The target is a bacterial metal-sulfur cluster assembly factor.

Target sequence: MDERVLDALREVIDPETGLDIVSMGLVYGAEVDGDGVRVRLTMTSAACPMGDEIVEEAEAVLARVFHDRARVDVELVWDPPWTPERMTDEARAFFGWEGE

Starting minibinder sequence: SNLYDKIKNFIRNDFGIDDEKLIDLVVEKFKKADRKDRYGFWESVKKIIEEEVKDEKKRERYLRKLLGAVIPLMAYPNDKELEKFLDRAERRQ

The structures and binding effects described here all come from computational prediction, and none has been measured.

## Variant 1: K36D+R38G

K36D+R38G gives stronger predicted binding than the starting design and becomes the template, the design on which further mutations are made. In binder helix 3, R38 forms a salt bridge with target E16 and a hydrogen bond to T44, while the binder's loop residue K36 grazes target A47. Neither replacement keeps a steady contact. Elsewhere, binder A75 gains packing against target W82, and binder F85 loses contact with target E85. Giving up a salt bridge may let the surfaces settle together better, but the contacts do not establish this, and neither mutation can be credited alone.

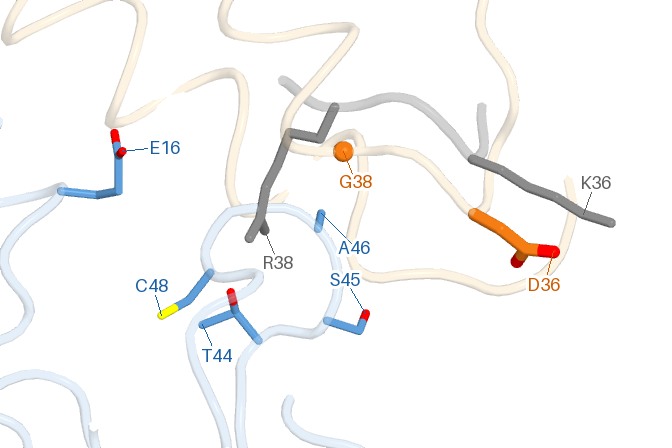
R38G and K36D near target E16, T44, S45, A46 and C48, with old side chains gray, new ones orange and target residues blue. The close-ups each come from a single predicted structure, whose polar contacts are dashed; the text counts only contacts that most of the models share.

## Variant 2: R64K+F85L

With R64K+F85L, predicted binding is much weaker. In the template, R64 of helix 4 lies against target F94 and F95, and F85 of helix 5 against target P84 and W97. The variant has no reliable bound arrangement. Both mutations look conservative, yet each removes a flat group suited to packing on rings, and either loss could be responsible.

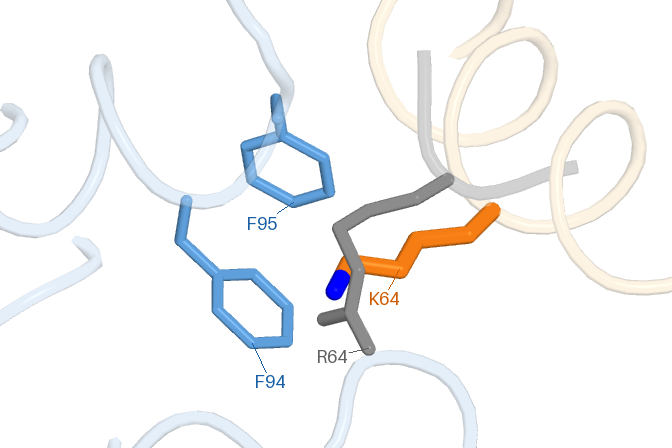
R64K beside target F94 and F95.

## Variant 3: G38K+S44E

G38K+S44E sharply weakens predicted binding. Neither of these binder helix 3 positions steadily touches the target in the template, and the variant cannot be placed with confidence, so contacts offer no explanation. Restoring a positive charge at position 38 does not help in this combination.

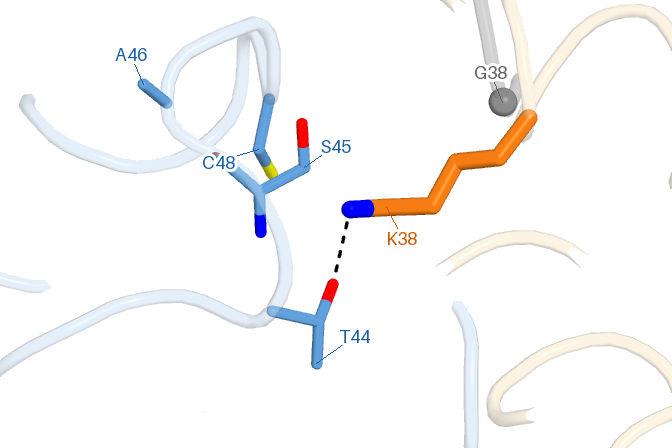
G38K near target T44, S45, A46 and C48.

## Variant 4: V53I

Predicted binding is essentially unchanged by V53I, and the template keeps valine. This binder loop position makes no lasting target contact with either side chain, so the extra carbon presumably has nothing to offer the interface.

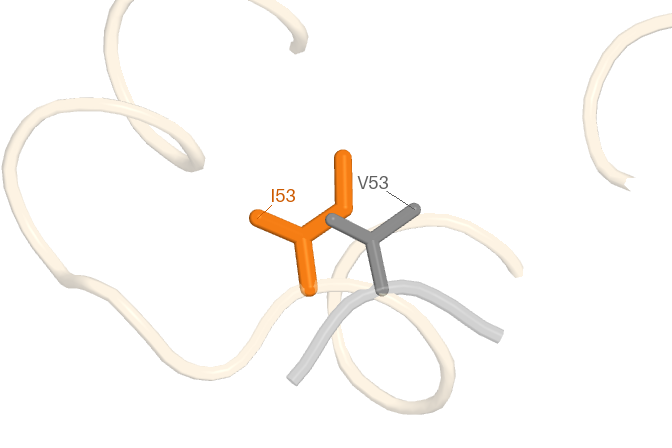
V53I, with no target residue near enough to be drawn.

## Variant 5: K65S+L67W

The pair K65S+L67W makes predicted binding far weaker. In template helix 4, K65 brushes target F95 and G96, while L67 rests against target T17 and F95. Tryptophan may be too large for the space leucine fills, but the variant's placement is uncertain and K65S may also contribute.

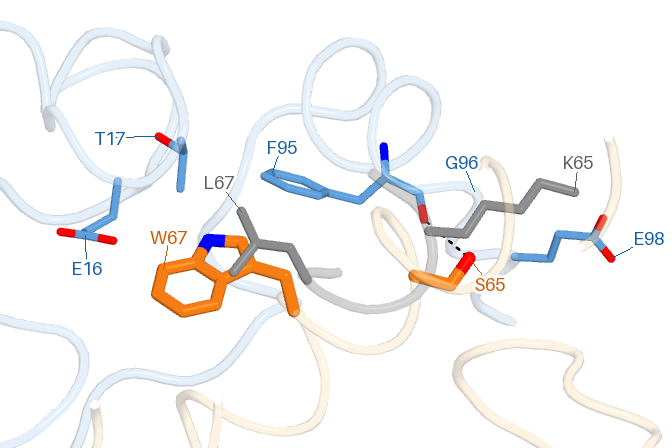
L67W and K65S with target E16, T17, F95, G96 and E98.

## Variant 6: F10L+I71L

Much weaker predicted binding follows from F10L+I71L. The template sets F10 of helix 1 against target W97, and I71 of helix 4 against target M24, T44 and W82. No dependable complex emerges for the variant. Leucine keeps both sites hydrophobic but removes a ring at one and moves a branch point at the other, suggesting that shape matters at one or both.

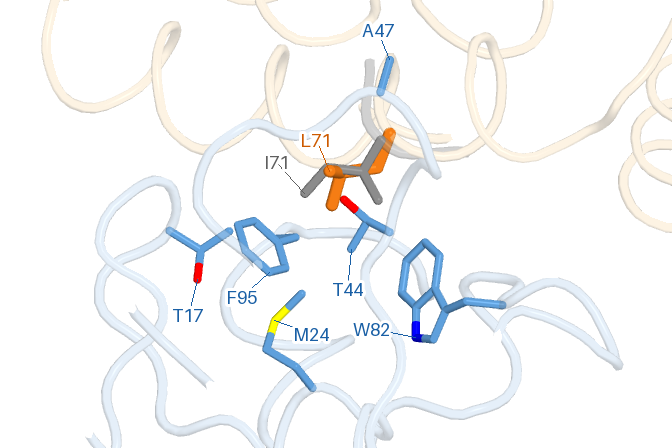
I71L among target T17, M24, T44, A47, W82 and F95.

## Variant 7: G38E+L67R

G38E+L67R leaves predicted binding about level and is not carried forward. Binder position 38 still has no steady partner. Binder R67 preserves leucine's packing on target T17 and F95, plausibly through its long aliphatic stem, and adds a hydrogen bond to the backbone of E16. Binder D14 also gains a backbone hydrogen bond with target G99, and binder A75 reaches target P84. Additional contacts need not yield a net gain.

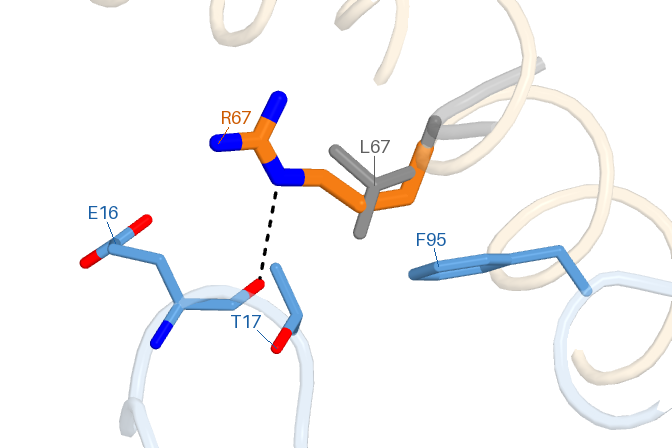
L67R beside target E16, T17 and F95.

## Variant 8: F15V

F15V alone makes predicted binding much weaker. Valine in binder helix 1 still touches target W97, as phenylalanine does, but the binder shifts. Its K65 gains hydrogen bonds with target G96 and W97, while its D14 loses both its hold on W97 and its backbone hydrogen bond with target E98. The large ring at position 15 appears to keep this target segment aligned with D14.

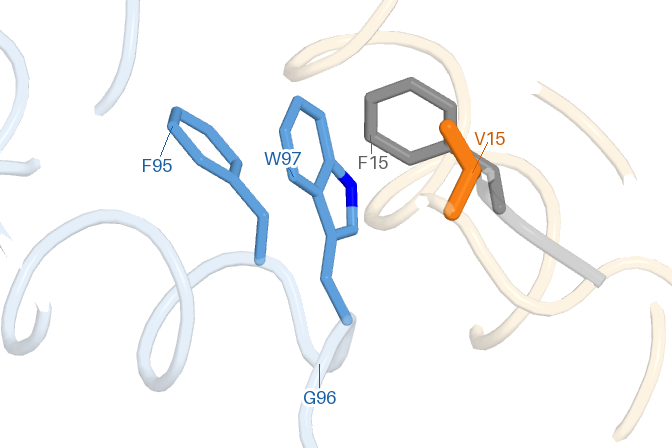
F15V with target F95, G96 and W97.

## Variant 9: D14F

Predicted binding is far weaker with D14F. In template helix 1, D14 packs against target W97, hydrogen bonds to it, and pairs backbone to backbone with target E98. The variant finds no convincing position on the target. Phenylalanine's side chain cannot replace the carboxylate as a hydrogen bond acceptor, and its bulk may obstruct the backbone pairing.

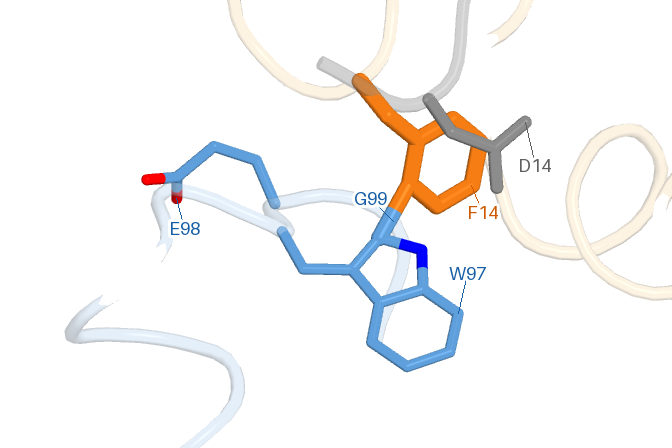
D14F beside target W97, E98 and G99.

## Variant 10: F10L+Y76L

F10L+Y76L greatly weakens predicted binding. Binder F10 normally meets target W97, and the binder's loop residue Y76 lies against target P84. Aromatic rings pack well on both tryptophan and proline, so either loss could matter, although the modelled complex is too uncertain to show what the leucines do.

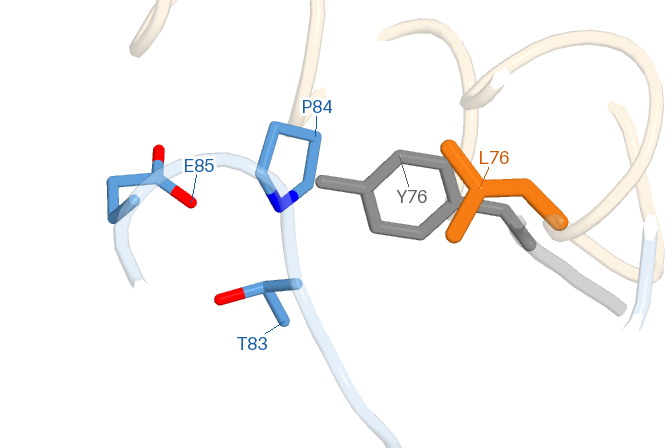
Y76L near target T83, P84 and E85, with the variant overlaid on the template's pose.

## Variant 11: P72I

P72I strengthens predicted binding, and this variant becomes the template. At this site in binder helix 4, proline and isoleucine both contact target P84 and W97. Since the partners are the same, the gain may come from a fuller hydrophobic fit. Isoleucine also supplies the backbone NH that proline lacks, which could steady the helix.

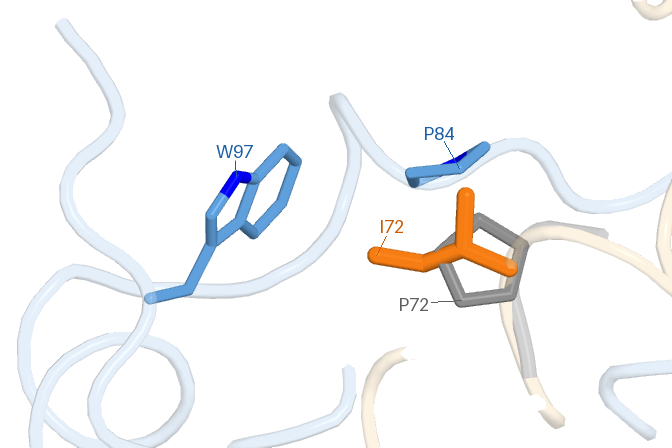
P72I with target P84 and W97.

## Variant 12: D36N+L67F

D36N+L67F has little effect on predicted binding, so the template stands. Binder residue 36 trades a glancing contact with target A47 for one with S45. Binder F67 keeps leucine's contact with target T17 but exchanges F95 for E16, and binder I72 gains target M87. These changes may roughly cancel.

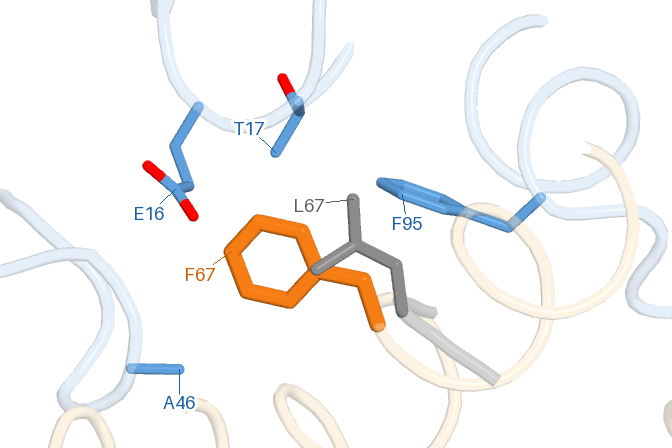
L67F near target E16, T17, A46 and F95.

## Variant 13: G68F+Q93R

Under G68F+Q93R, predicted binding becomes much weaker. G68 in binder helix 4 only skims target F95, whereas F68 presses against M87, F95 and W97. At the binder's C terminus, Q93R removes a faint contact with target E98. The new ring may crowd a place where glycine allows close approach, although its effect cannot be separated from that of Q93R.

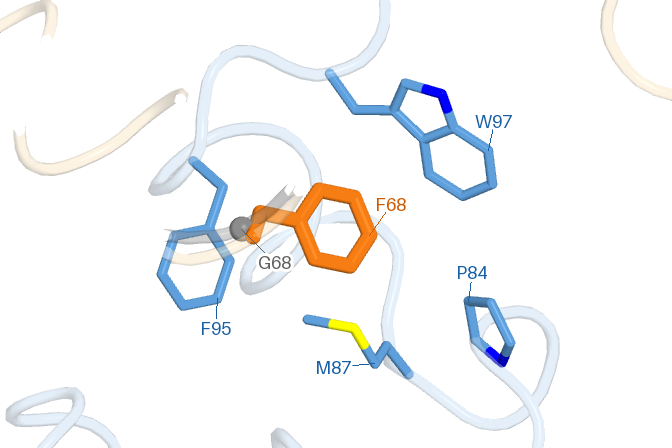
G68F among target P84, M87, F95 and W97.

## Variant 14: F10Y+K65L

F10Y+K65L yields far weaker predicted binding. Binder Y10 keeps the packing on target W97 and adds a hydrogen bond to it, but binder D14 loses its contacts with target W97 and E98. Binder L65, like lysine, only brushes target F95 and G96. The tyrosine hydroxyl may displace D14 as the partner of W97, though a role for K65L is not excluded.

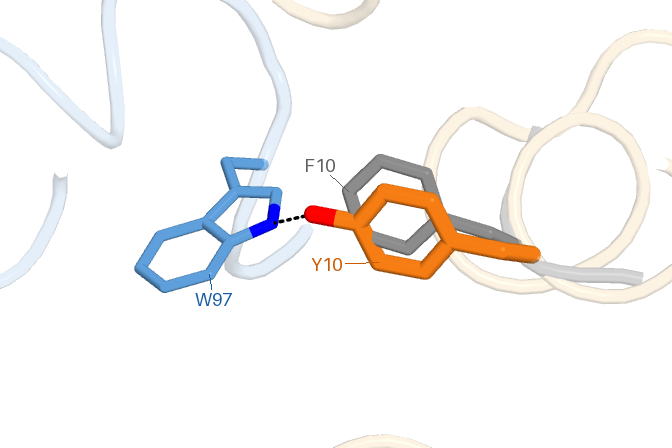
F10Y beside target W97.

## Variant 15: P77Q

With P77Q, predicted binding stays about the same, and the mutation is not kept. Proline in this binder loop has no steady target contact, and glutamine only just reaches target S45, probably too lightly to matter.

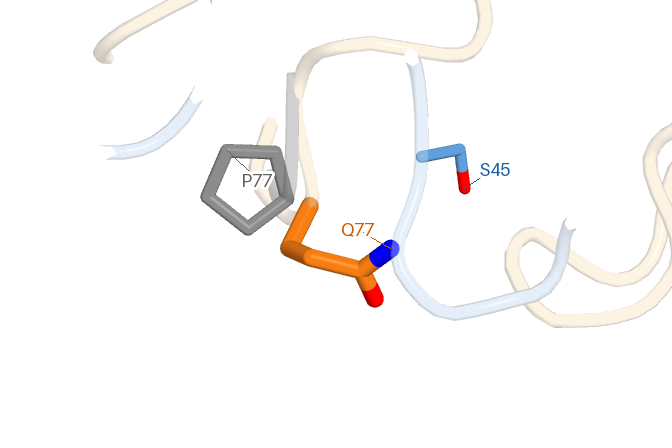
P77Q near target S45.

## Variant 16: F10K

F10K leaves predicted binding much weaker. Where phenylalanine packs against target W97, lysine scarcely reaches it, and binder D14 also loses its packing and hydrogen bond there. This single mutation suggests that the F10 ring helps position W97 for D14.

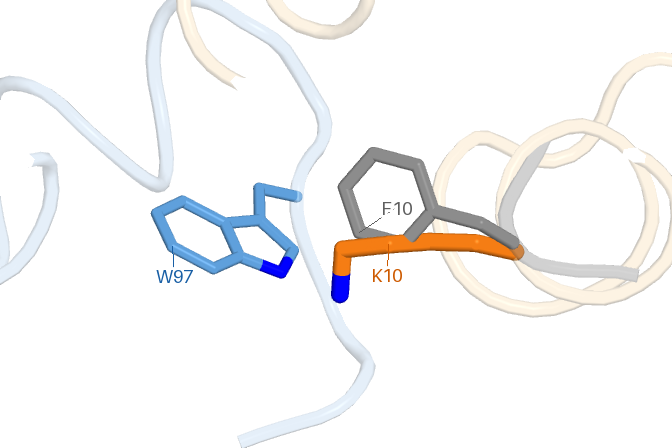
F10K beside target W97.

## What the target wants from a binder

The best design carries K36D+R38G+P72I, and its predicted binding is much stronger than that of the starting design, with a confidently modelled interface.

Final sequence: SNLYDKIKNFIRNDFGIDDEKLIDLVVEKFKKADRDDGYGFWESVKKIIEEEVKDEKKRERYLRKLLGAVIILMAYPNDKELEKFLDRAERRQ

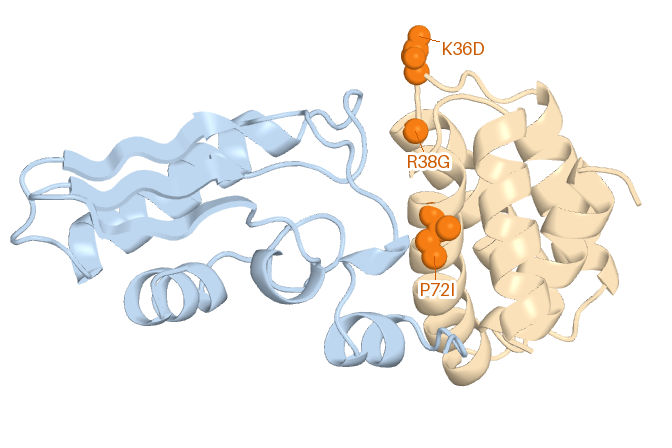
The final complex, with the target pale blue, the binder pale orange and side chains that differ from the start as orange spheres.

The predictions favor a binder that surrounds target W97, with phenylalanines at binder positions 10 and 15 and an aspartate at 14 that hydrogen bonds to W97 and pairs with the target backbone at E98. At binder position 72, isoleucine is preferred to proline against target P84 and W97.

Binder Y76 and F85 also lie against target P84, binder I71 against target T44, W82 and F95, and binder R64 against target F94 and F95. These residues seem worth keeping, although the evidence comes only from paired mutations. Binder position 67 appears more tolerant, accepting leucine, arginine or phenylalanine against target T17 in the combinations tried. Binder D36 with G38 is favored over the original basic pair. The untested binder residues Y39 and W42 add packing on target P49 and M50 and a hydrogen bond to target E16, respectively.

The predictions disfavor removing the rings around target W97 or disturbing binder D14. Less certainly, they warn against a hydroxyl on the ring at binder position 10, tryptophan at 67 and a bulky residue at 68. A new contact is no gain if it costs the arrangement that holds W97.